# Shaping a nanobody against a cupin domain

The target is an (S)-ureidoglycine aminohydrolase cupin domain-containing protein, or one domain of it: MTTPNFLSVDTDSVEPEAGAPAPDRLISGDPKFRTWNVEERDGGLYAGIWESTPGKWRIVYDEWEFCHILSGVSVISEDGGEARTVRAGDSFVLRPGFKGSWEVLETTRKEYVIKL

The binder starts as this nanobody: QVQLVESGGGLVQAGGSLRLSCAASGFKSSLGIIGWYRQAPGKQRELVAAIYSGGYTKYGDSVKGRFTISRGNAKNTVYLQMNSLSVEDTAVYYCARIPFFYRGLGDPGDADYWGQGTQVTVSS

Structure prediction before any mutation:
Amino acid sequence: MTTPNFLSVDTDSVEPEAGAPAPDRLISGDPKFRTWNVEERDGGLYAGIWESTPGKWRIVYDEWEFCHILSGVSVISEDGGEARTVRAGDSFVLRPGFKGSWEVLETTRKEYVIKL
Amino acid sequence: QVQLVESGGGLVQAGGSLRLSCAASGFKSSLGIIGWYRQAPGKQRELVAAIYSGGYTKYGDSVKGRFTISRGNAKNTVYLQMNSLSVEDTAVYYCARIPFFYRGLGDPGDADYWGQGTQVTVSS
């Protein structure tokens, strides 16, 4: 139940936006995104749930993002750095200036908080 | 049906100002980015400015400090205030909607809806 001062973050409260990586960012596969962007606040604050089917694409971050993986398996690689496998229960932050790739090995769903 | 309609283009002398408007209707999602793009003859279309649903803005390097993107009180209209115009700003200006689902927002990604465009001509 959502009230004026309490907001549940789930897939039932909003319709998802379908998507995919931009064609010039796609590396492999045919990943399909669904995004339930549950909270939007002034000043560029967002919270929600995102899901992608398998595939790999280039990511370039100008935002701060907290991620908590709900299910699936993904590999996040930073240019010039190491690859990191993330699974259900993992939490991490991607900061402005991150450049690399996101590869979904098994359909991945995550909760996120984004600050622009 | 999402619809984007630009207005406010025209002829202006160098050093002058114009304000473009983009009226959006049929928007079902609160998630999104409204951008202004421009395309000069013989050149590729380029991002001029973008405003995110949460109010964050981005600008192309060539327009920083001269152009301001803003959202109207009703949230269905986006404005581009263009000051200190020069001949290099002559182009067709397009309003576009970009879905928020792209990760890595270093650029806003690809637009899925476009307006018809409005001509801006800057005379010297």

The site is rich in acidic residues. Target Glu17 and Glu40 meet the binder's CDR1 loop, while CDR2 reaches target Glu40, Gly44, Tyr46, Asp62 and Leu116. CDR3 covers target Gly19 to Ala22, Phe33 and Ile114, and extends to Glu65. Numbering is sequential along each chain and follows no antibody scheme. All structures and binding outcomes here are computed, not measured.

Each variant is made from the baseline, the best design so far.

## 1. Y56T

Can a small hydroxyl side chain stand in for an aromatic one? Y56T scores below the baseline. Binder Tyr56 hydrogen-bonds to target Asp62 and rests against Leu116. Threonine may be too short to do both, though the variant has no reliable pose to check.

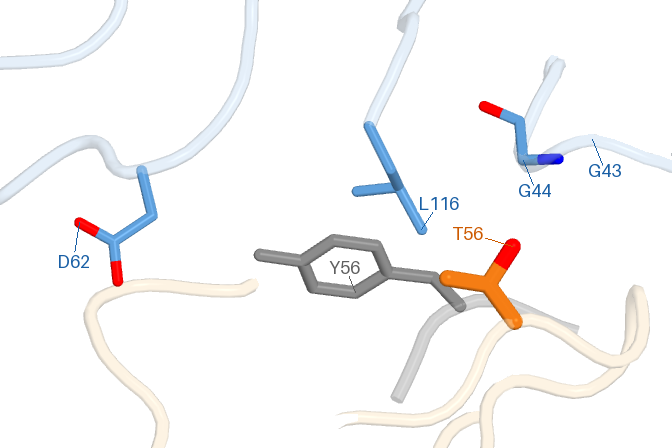
Y56T near target Gly43, Gly44, Asp62 and Leu116, with the old side chain gray, the new one orange and the target blue. Dashes in these pictures mark polar contacts in a single prediction; the description keeps to bonds found in a majority of the models.

## 2. S53K and F101Y

What happens when S53K adds a charge and F101Y a hydroxyl? Predicted affinity is lower. Binder Ser53 hydrogen-bonds to target Glu40, and binder Phe101 lies on target Gly19, Ala20 and Phe33. Either fit could be disturbed, but the modelled complex is too uncertain to say which.

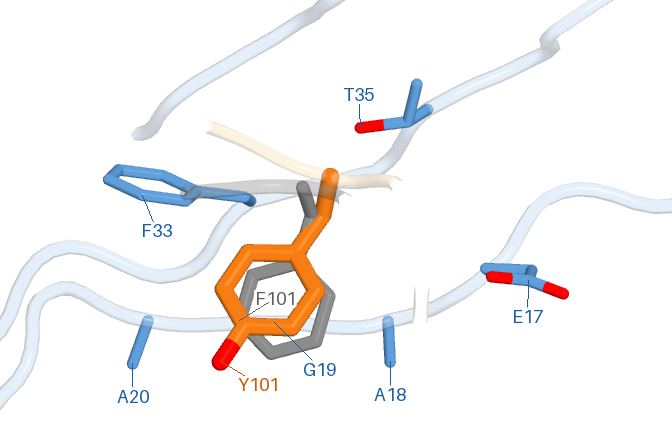
F101Y beside target Gly19, Ala20 and Phe33.

## 3. G54E and L105Y

Is there room for G54E and L105Y? The pair scores level with the baseline and is not kept. Binder Glu54 hydrogen-bonds to target Gly44 and Tyr46, as glycine does, but approaches the like-charged Glu40. Binder Tyr105 trades a backbone hydrogen bond to target Val60 for packing against Val60 and Arg25. Gains and costs may cancel.

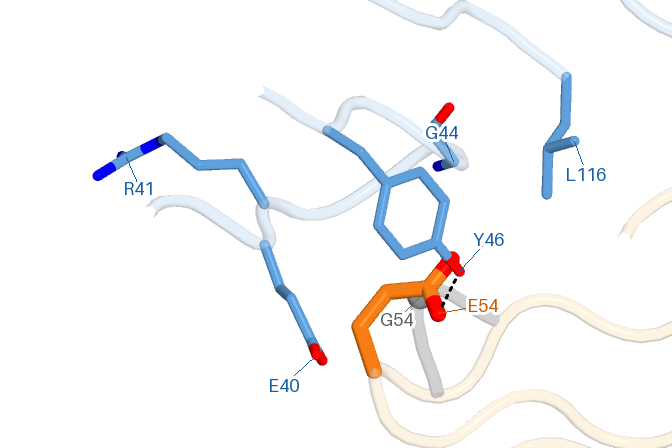
G54E among target Glu40, Gly44 and Tyr46.

## 4. G54H and L105Y

What if G54H accompanies L105Y instead? This variant is a poorer predicted binder. Only histidine distinguishes it from the previous one. Its ring may fit badly where binder Gly54 bonds to the backbone of target Gly43 and Gly44, although no dependable pose confirms this.

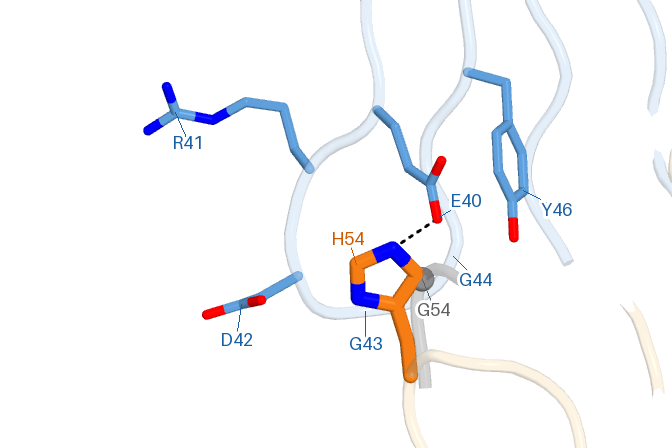
G54H beside target Glu40 to Gly44 and Tyr46.

## 5. S30R and D107L

How does this acidic site receive S30R with D107L? The variant is predicted to bind more tightly and becomes the baseline. Binder Arg30 replaces serine's hydrogen bond to target Glu40 with a salt bridge and reaches the backbone of target Asn37. Binder residue 107 only grazes target Arg25, before and after. Binder Asp112 also loses its unfavorable closeness to target Glu17. Better charge matching is plausible, and both mutations could contribute.

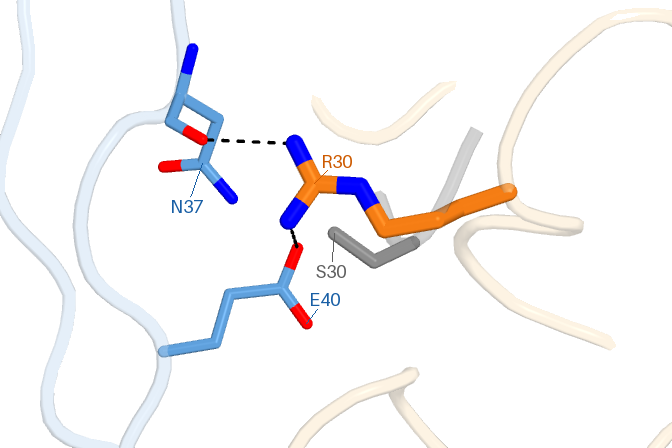
S30R with target Asn37 and Glu40.

## 6. S53R and G54D

Does CDR2 take the opposite charges of S53R and G54D? Together they are expected to hurt. Binder Ser53 hydrogen-bonds to target Glu40, while binder Gly54 skims target Glu40 to Asp42 and Tyr46. Crowding or repulsion is possible, but the variant cannot be placed with confidence.

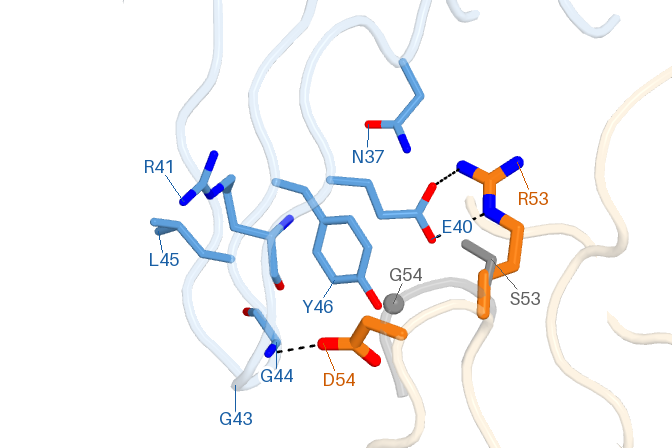
S53R and G54D near target Glu40, Arg41 and Tyr46.

## 7. Y56R

Would a long, positive side chain suit position 56? Y56R is predicted to bind more weakly. In this baseline, binder Tyr56 lies against target Gly44 and Leu116. Flexible arginine may cover that surface less well than a ring, though its placement remains unresolved.

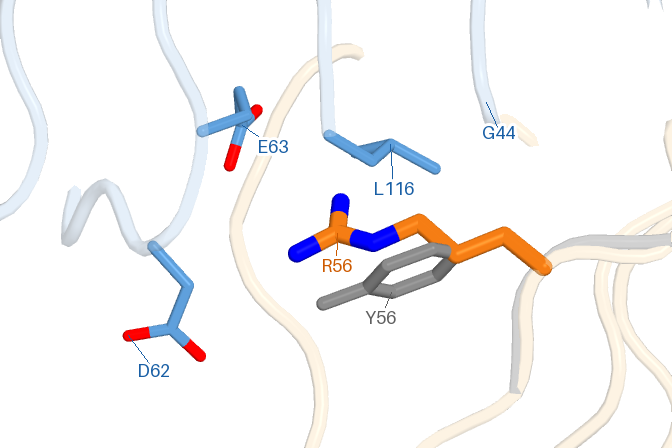
Y56R laid onto the earlier design's pose, near target Gly44, Asp62 and Leu116.

## 8. L105N

Does it matter if L105N makes this CDR3 residue polar? The variant scores below the baseline. Binder Leu105 only brushes target Asp62, and the variant yields no trustworthy pose, so the contacts do not explain the drop.

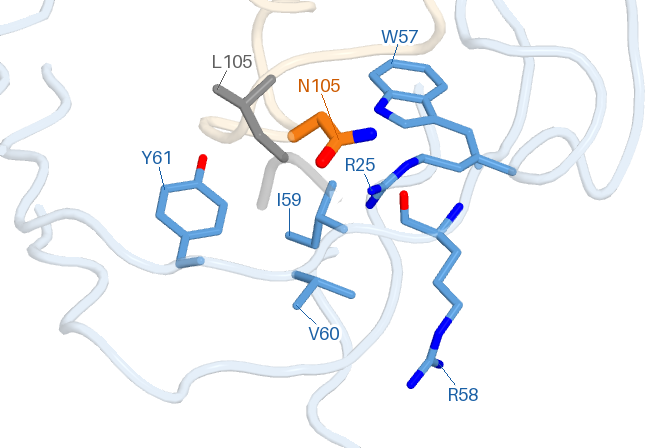
L105N laid onto the earlier design's pose, near target Arg25, Val60 and Tyr61.

## 9. G32A and G106L

What comes of replacing two glycines through G32A and G106L? Predicted affinity is higher, and both are carried forward. Neither position holds a steady target contact, before or after. Elsewhere, binder Ser29 and the backbones of Arg30 and Leu31 gain hydrogen bonds to target Glu17. Binder Arg30 and Arg97 lose their salt bridges, and binder Phe100 leaves target Asn37. The mutations may act indirectly, by restricting loop shape.

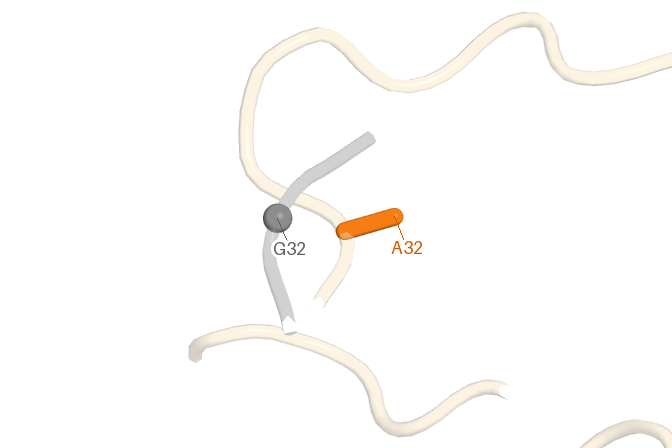
G32A, with no target residue close enough to draw.

## 10. R103H

Can histidine do arginine's job in R103H? Predicted affinity is about the same, and the baseline stays. Binder Arg103 forms salt bridges with target Glu63 and Glu65. Histidine instead hydrogen-bonds to target Glu63 and leans on Tyr61, while its backbone bonds to target Arg25. These contacts may make up the difference.

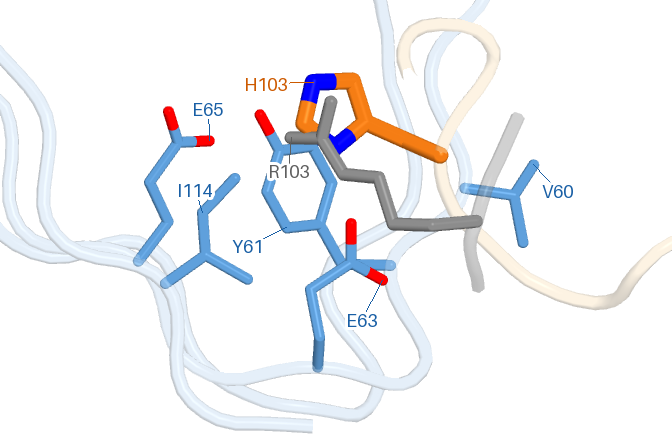
R103H near target Tyr61, Glu63 and Glu65, with the old binder laid onto the new pose.

## 11. F100L and F101W

Suppose F100L shrinks one side chain while F101W enlarges the next? The variant scores far below the baseline. Binder Leu100 keeps target Tyr46 but loses Ile114. Binder Trp101 keeps target Phe33 but exchanges Trp50 and Trp57 for Glu17 to Gly19. The pose shifts and CDR1 loses its hydrogen bonds to target Glu17, suggesting that the phenylalanine pair helps seat the whole binder.

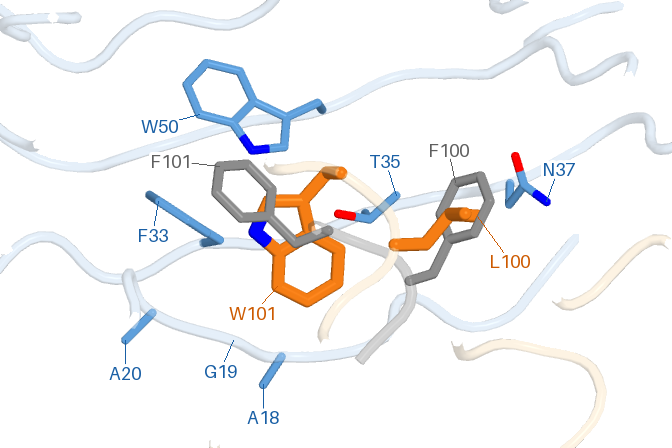
F100L and F101W near target Gly19, Phe33, Asn37 and Trp50.

## 12. G54N and F101I

How do G54N and F101I fare together? They make a poorer predicted binder. Binder Asn54 gains hydrogen bonds to target Arg41 and Tyr46, replacing glycine's bond to Glu40. Binder Ile101 retains target Phe33 but loses Trp50 and Trp57. Lost aromatic packing may outweigh the new bonds, though neither mutation is tested alone.

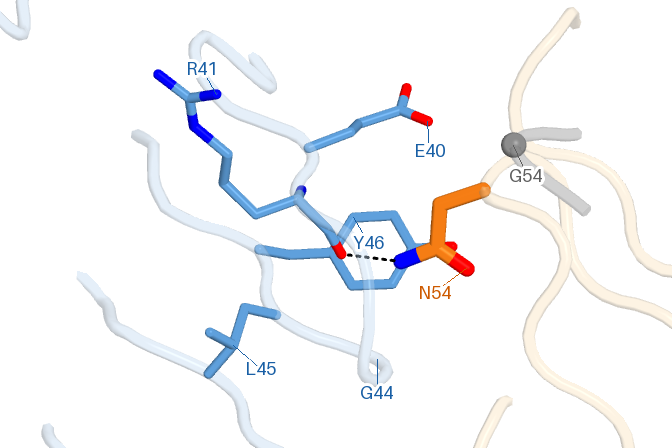
G54N beside target Glu40, Arg41 and Tyr46.

## 13. R103Y

What does an uncharged ring do at position 103? R103Y scores about even with the baseline and is set aside. Binder Tyr103 gives up the salt bridges but sits against target Glu63 and Ile114. Binder Phe101 also moves from target Trp57 to Ala18, Gly19 and Thr35, so repacking may compensate.

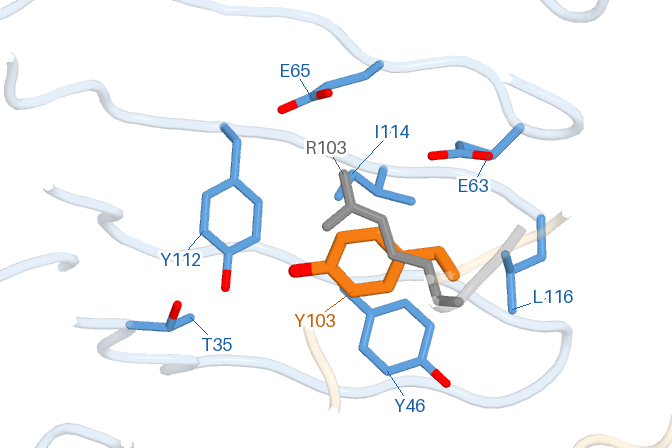
R103Y among target Glu63, Glu65 and Ile114.

## 14. S29L and L31R

Does CDR1 accommodate S29L with L31R? Predicted affinity is much lower. The hydrogen bonds from binder residues 29 to 31 to target Glu17 all disappear. Binder Arg31 touches that glutamate without forming a salt bridge and loses leucine's contact with target Asn37. A nearby opposite charge apparently cannot replace well-aligned hydrogen bonds.

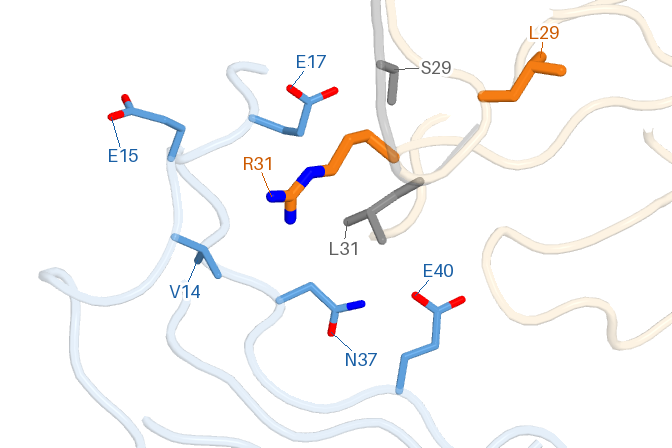
S29L and L31R near target Glu15, Glu17 and Asn37.

## 15. Y102M

What if Y102M swaps a ring for a flexible chain? The result is a better predicted binder and the new baseline. Binder Met102 keeps contact with target Ala22 and Arg25, giving up Pro21 and a hydrogen bond to Ala22. Binder Phe101 leaves target Trp57 for Gly19 and Ala20, so methionine may let its neighbor settle better.

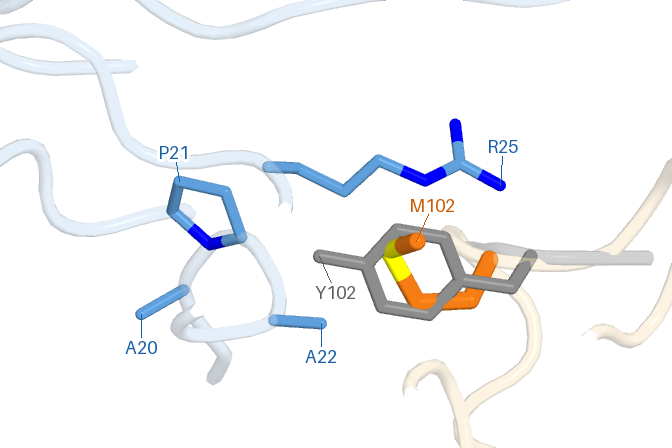
Y102M beside target Pro21, Ala22 and Arg25.

## 16. R103L

Is nonpolar packing enough at position 103? R103L is expected to hurt. Binder Leu103 still touches target Glu63, Ile114 and Leu116, but the salt bridges vanish and binder Phe100 loses target Ile114. Since histidine and tyrosine are tolerated on the earlier baseline, leucine may lack a needed polar or flat group, rather than a charge.

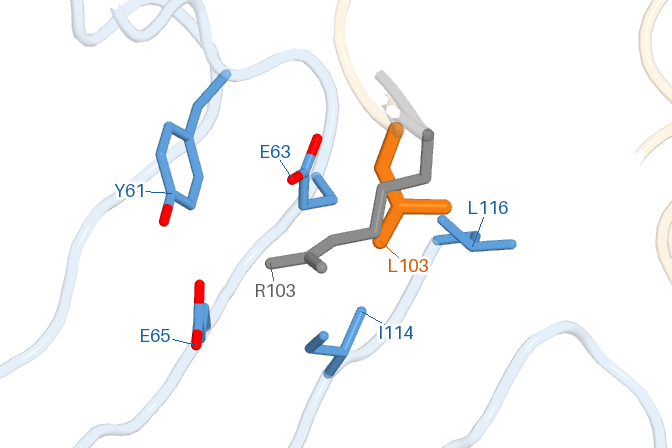
R103L among target Glu63, Glu65, Ile114 and Leu116.

## 17. L31I

Does moving a branch point with L31I register? Predicted affinity is essentially unchanged, so leucine stays. Both binder side chains nestle against target Glu17 and Asn37, and a new contact between binder Phe100 and target Asn37 brings no evident benefit.

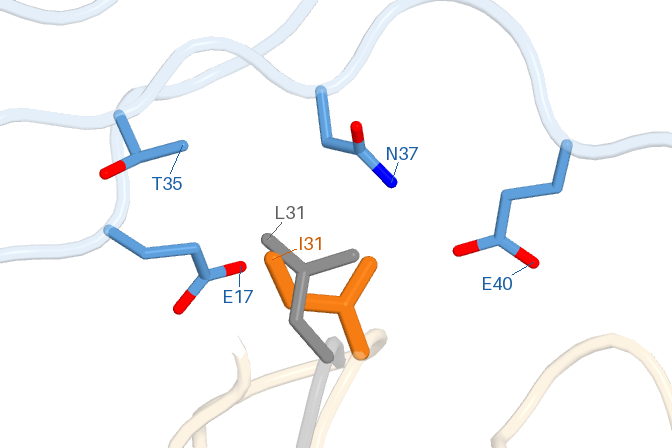
L31I near target Glu17 and Asn37.

## 18. Y56I

Can a branched hydrocarbon replace the ring in Y56I? The variant is predicted to bind more weakly. Binder Ile56 still meets target Gly43, Gly44 and Leu116, but binder Leu31 and Leu105 lose target Glu17 and Asp62, respectively. Tyrosine's shape may help position the other loops.

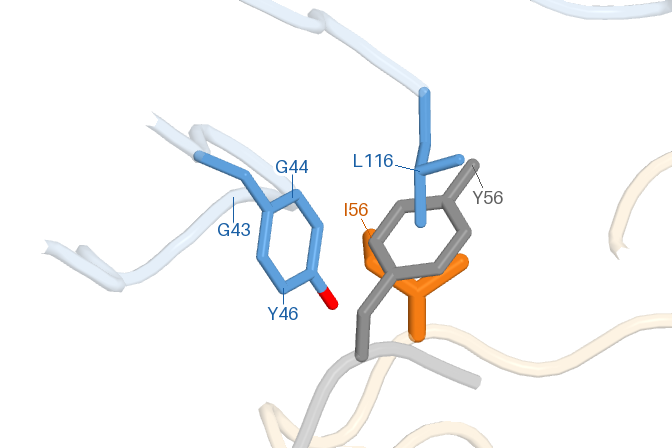
Y56I beside target Gly43, Gly44 and Leu116.

## What the target wants

The best design carries S30R, G32A, Y102M, G106L and D107L: QVQLVESGGGLVQAGGSLRLSCAASGFKSRLAIIGWYRQAPGKQRELVAAIYSGGYTKYGDSVKGRFTISRGNAKNTVYLQMNSLSVEDTAVYYCARIPFFMRGLLLPGDADYWGQGTQVTVSS

It scores far above the starting nanobody, and its interface is predicted with moderate confidence.

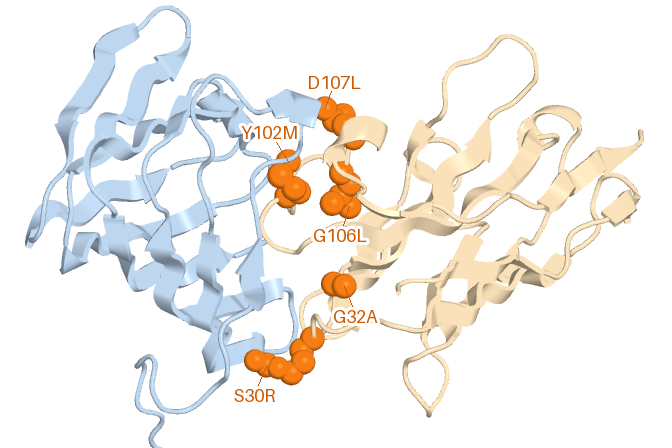
The whole final complex, target pale blue and binder pale orange, with side chains that differ from the start as orange spheres.

The predictions favor an aromatic core on the binder: Tyr56 against target Gly43, Gly44 and Leu116, Phe100 against target Tyr46 and Ile114, and Phe101 against target Gly19, Ala20 and Phe33. The evidence is firmest for Tyr56, since the phenylalanines change only in double mutants. Binder position 102 favors methionine over tyrosine, and 103 takes arginine, histidine or tyrosine beside target Glu63.

Around that core, they favor binder Ser29 and Ser53 as small hydrogen-bonding partners for target Glu17 and Glu40, with leucine or isoleucine at binder position 31. Binder Lys58 and Asp110 form salt bridges with target Asp62 and Arg25, though neither is tested. S30R with D107L, and G32A with G106L, are favored as pairs.

They disfavor replacing binder Tyr56, or placing leucine at 103 or asparagine at 105. With less certainty, they also disfavor long positive side chains at 53, histidine at 54, and CDR1 changes that break its hydrogen bonding to target Glu17.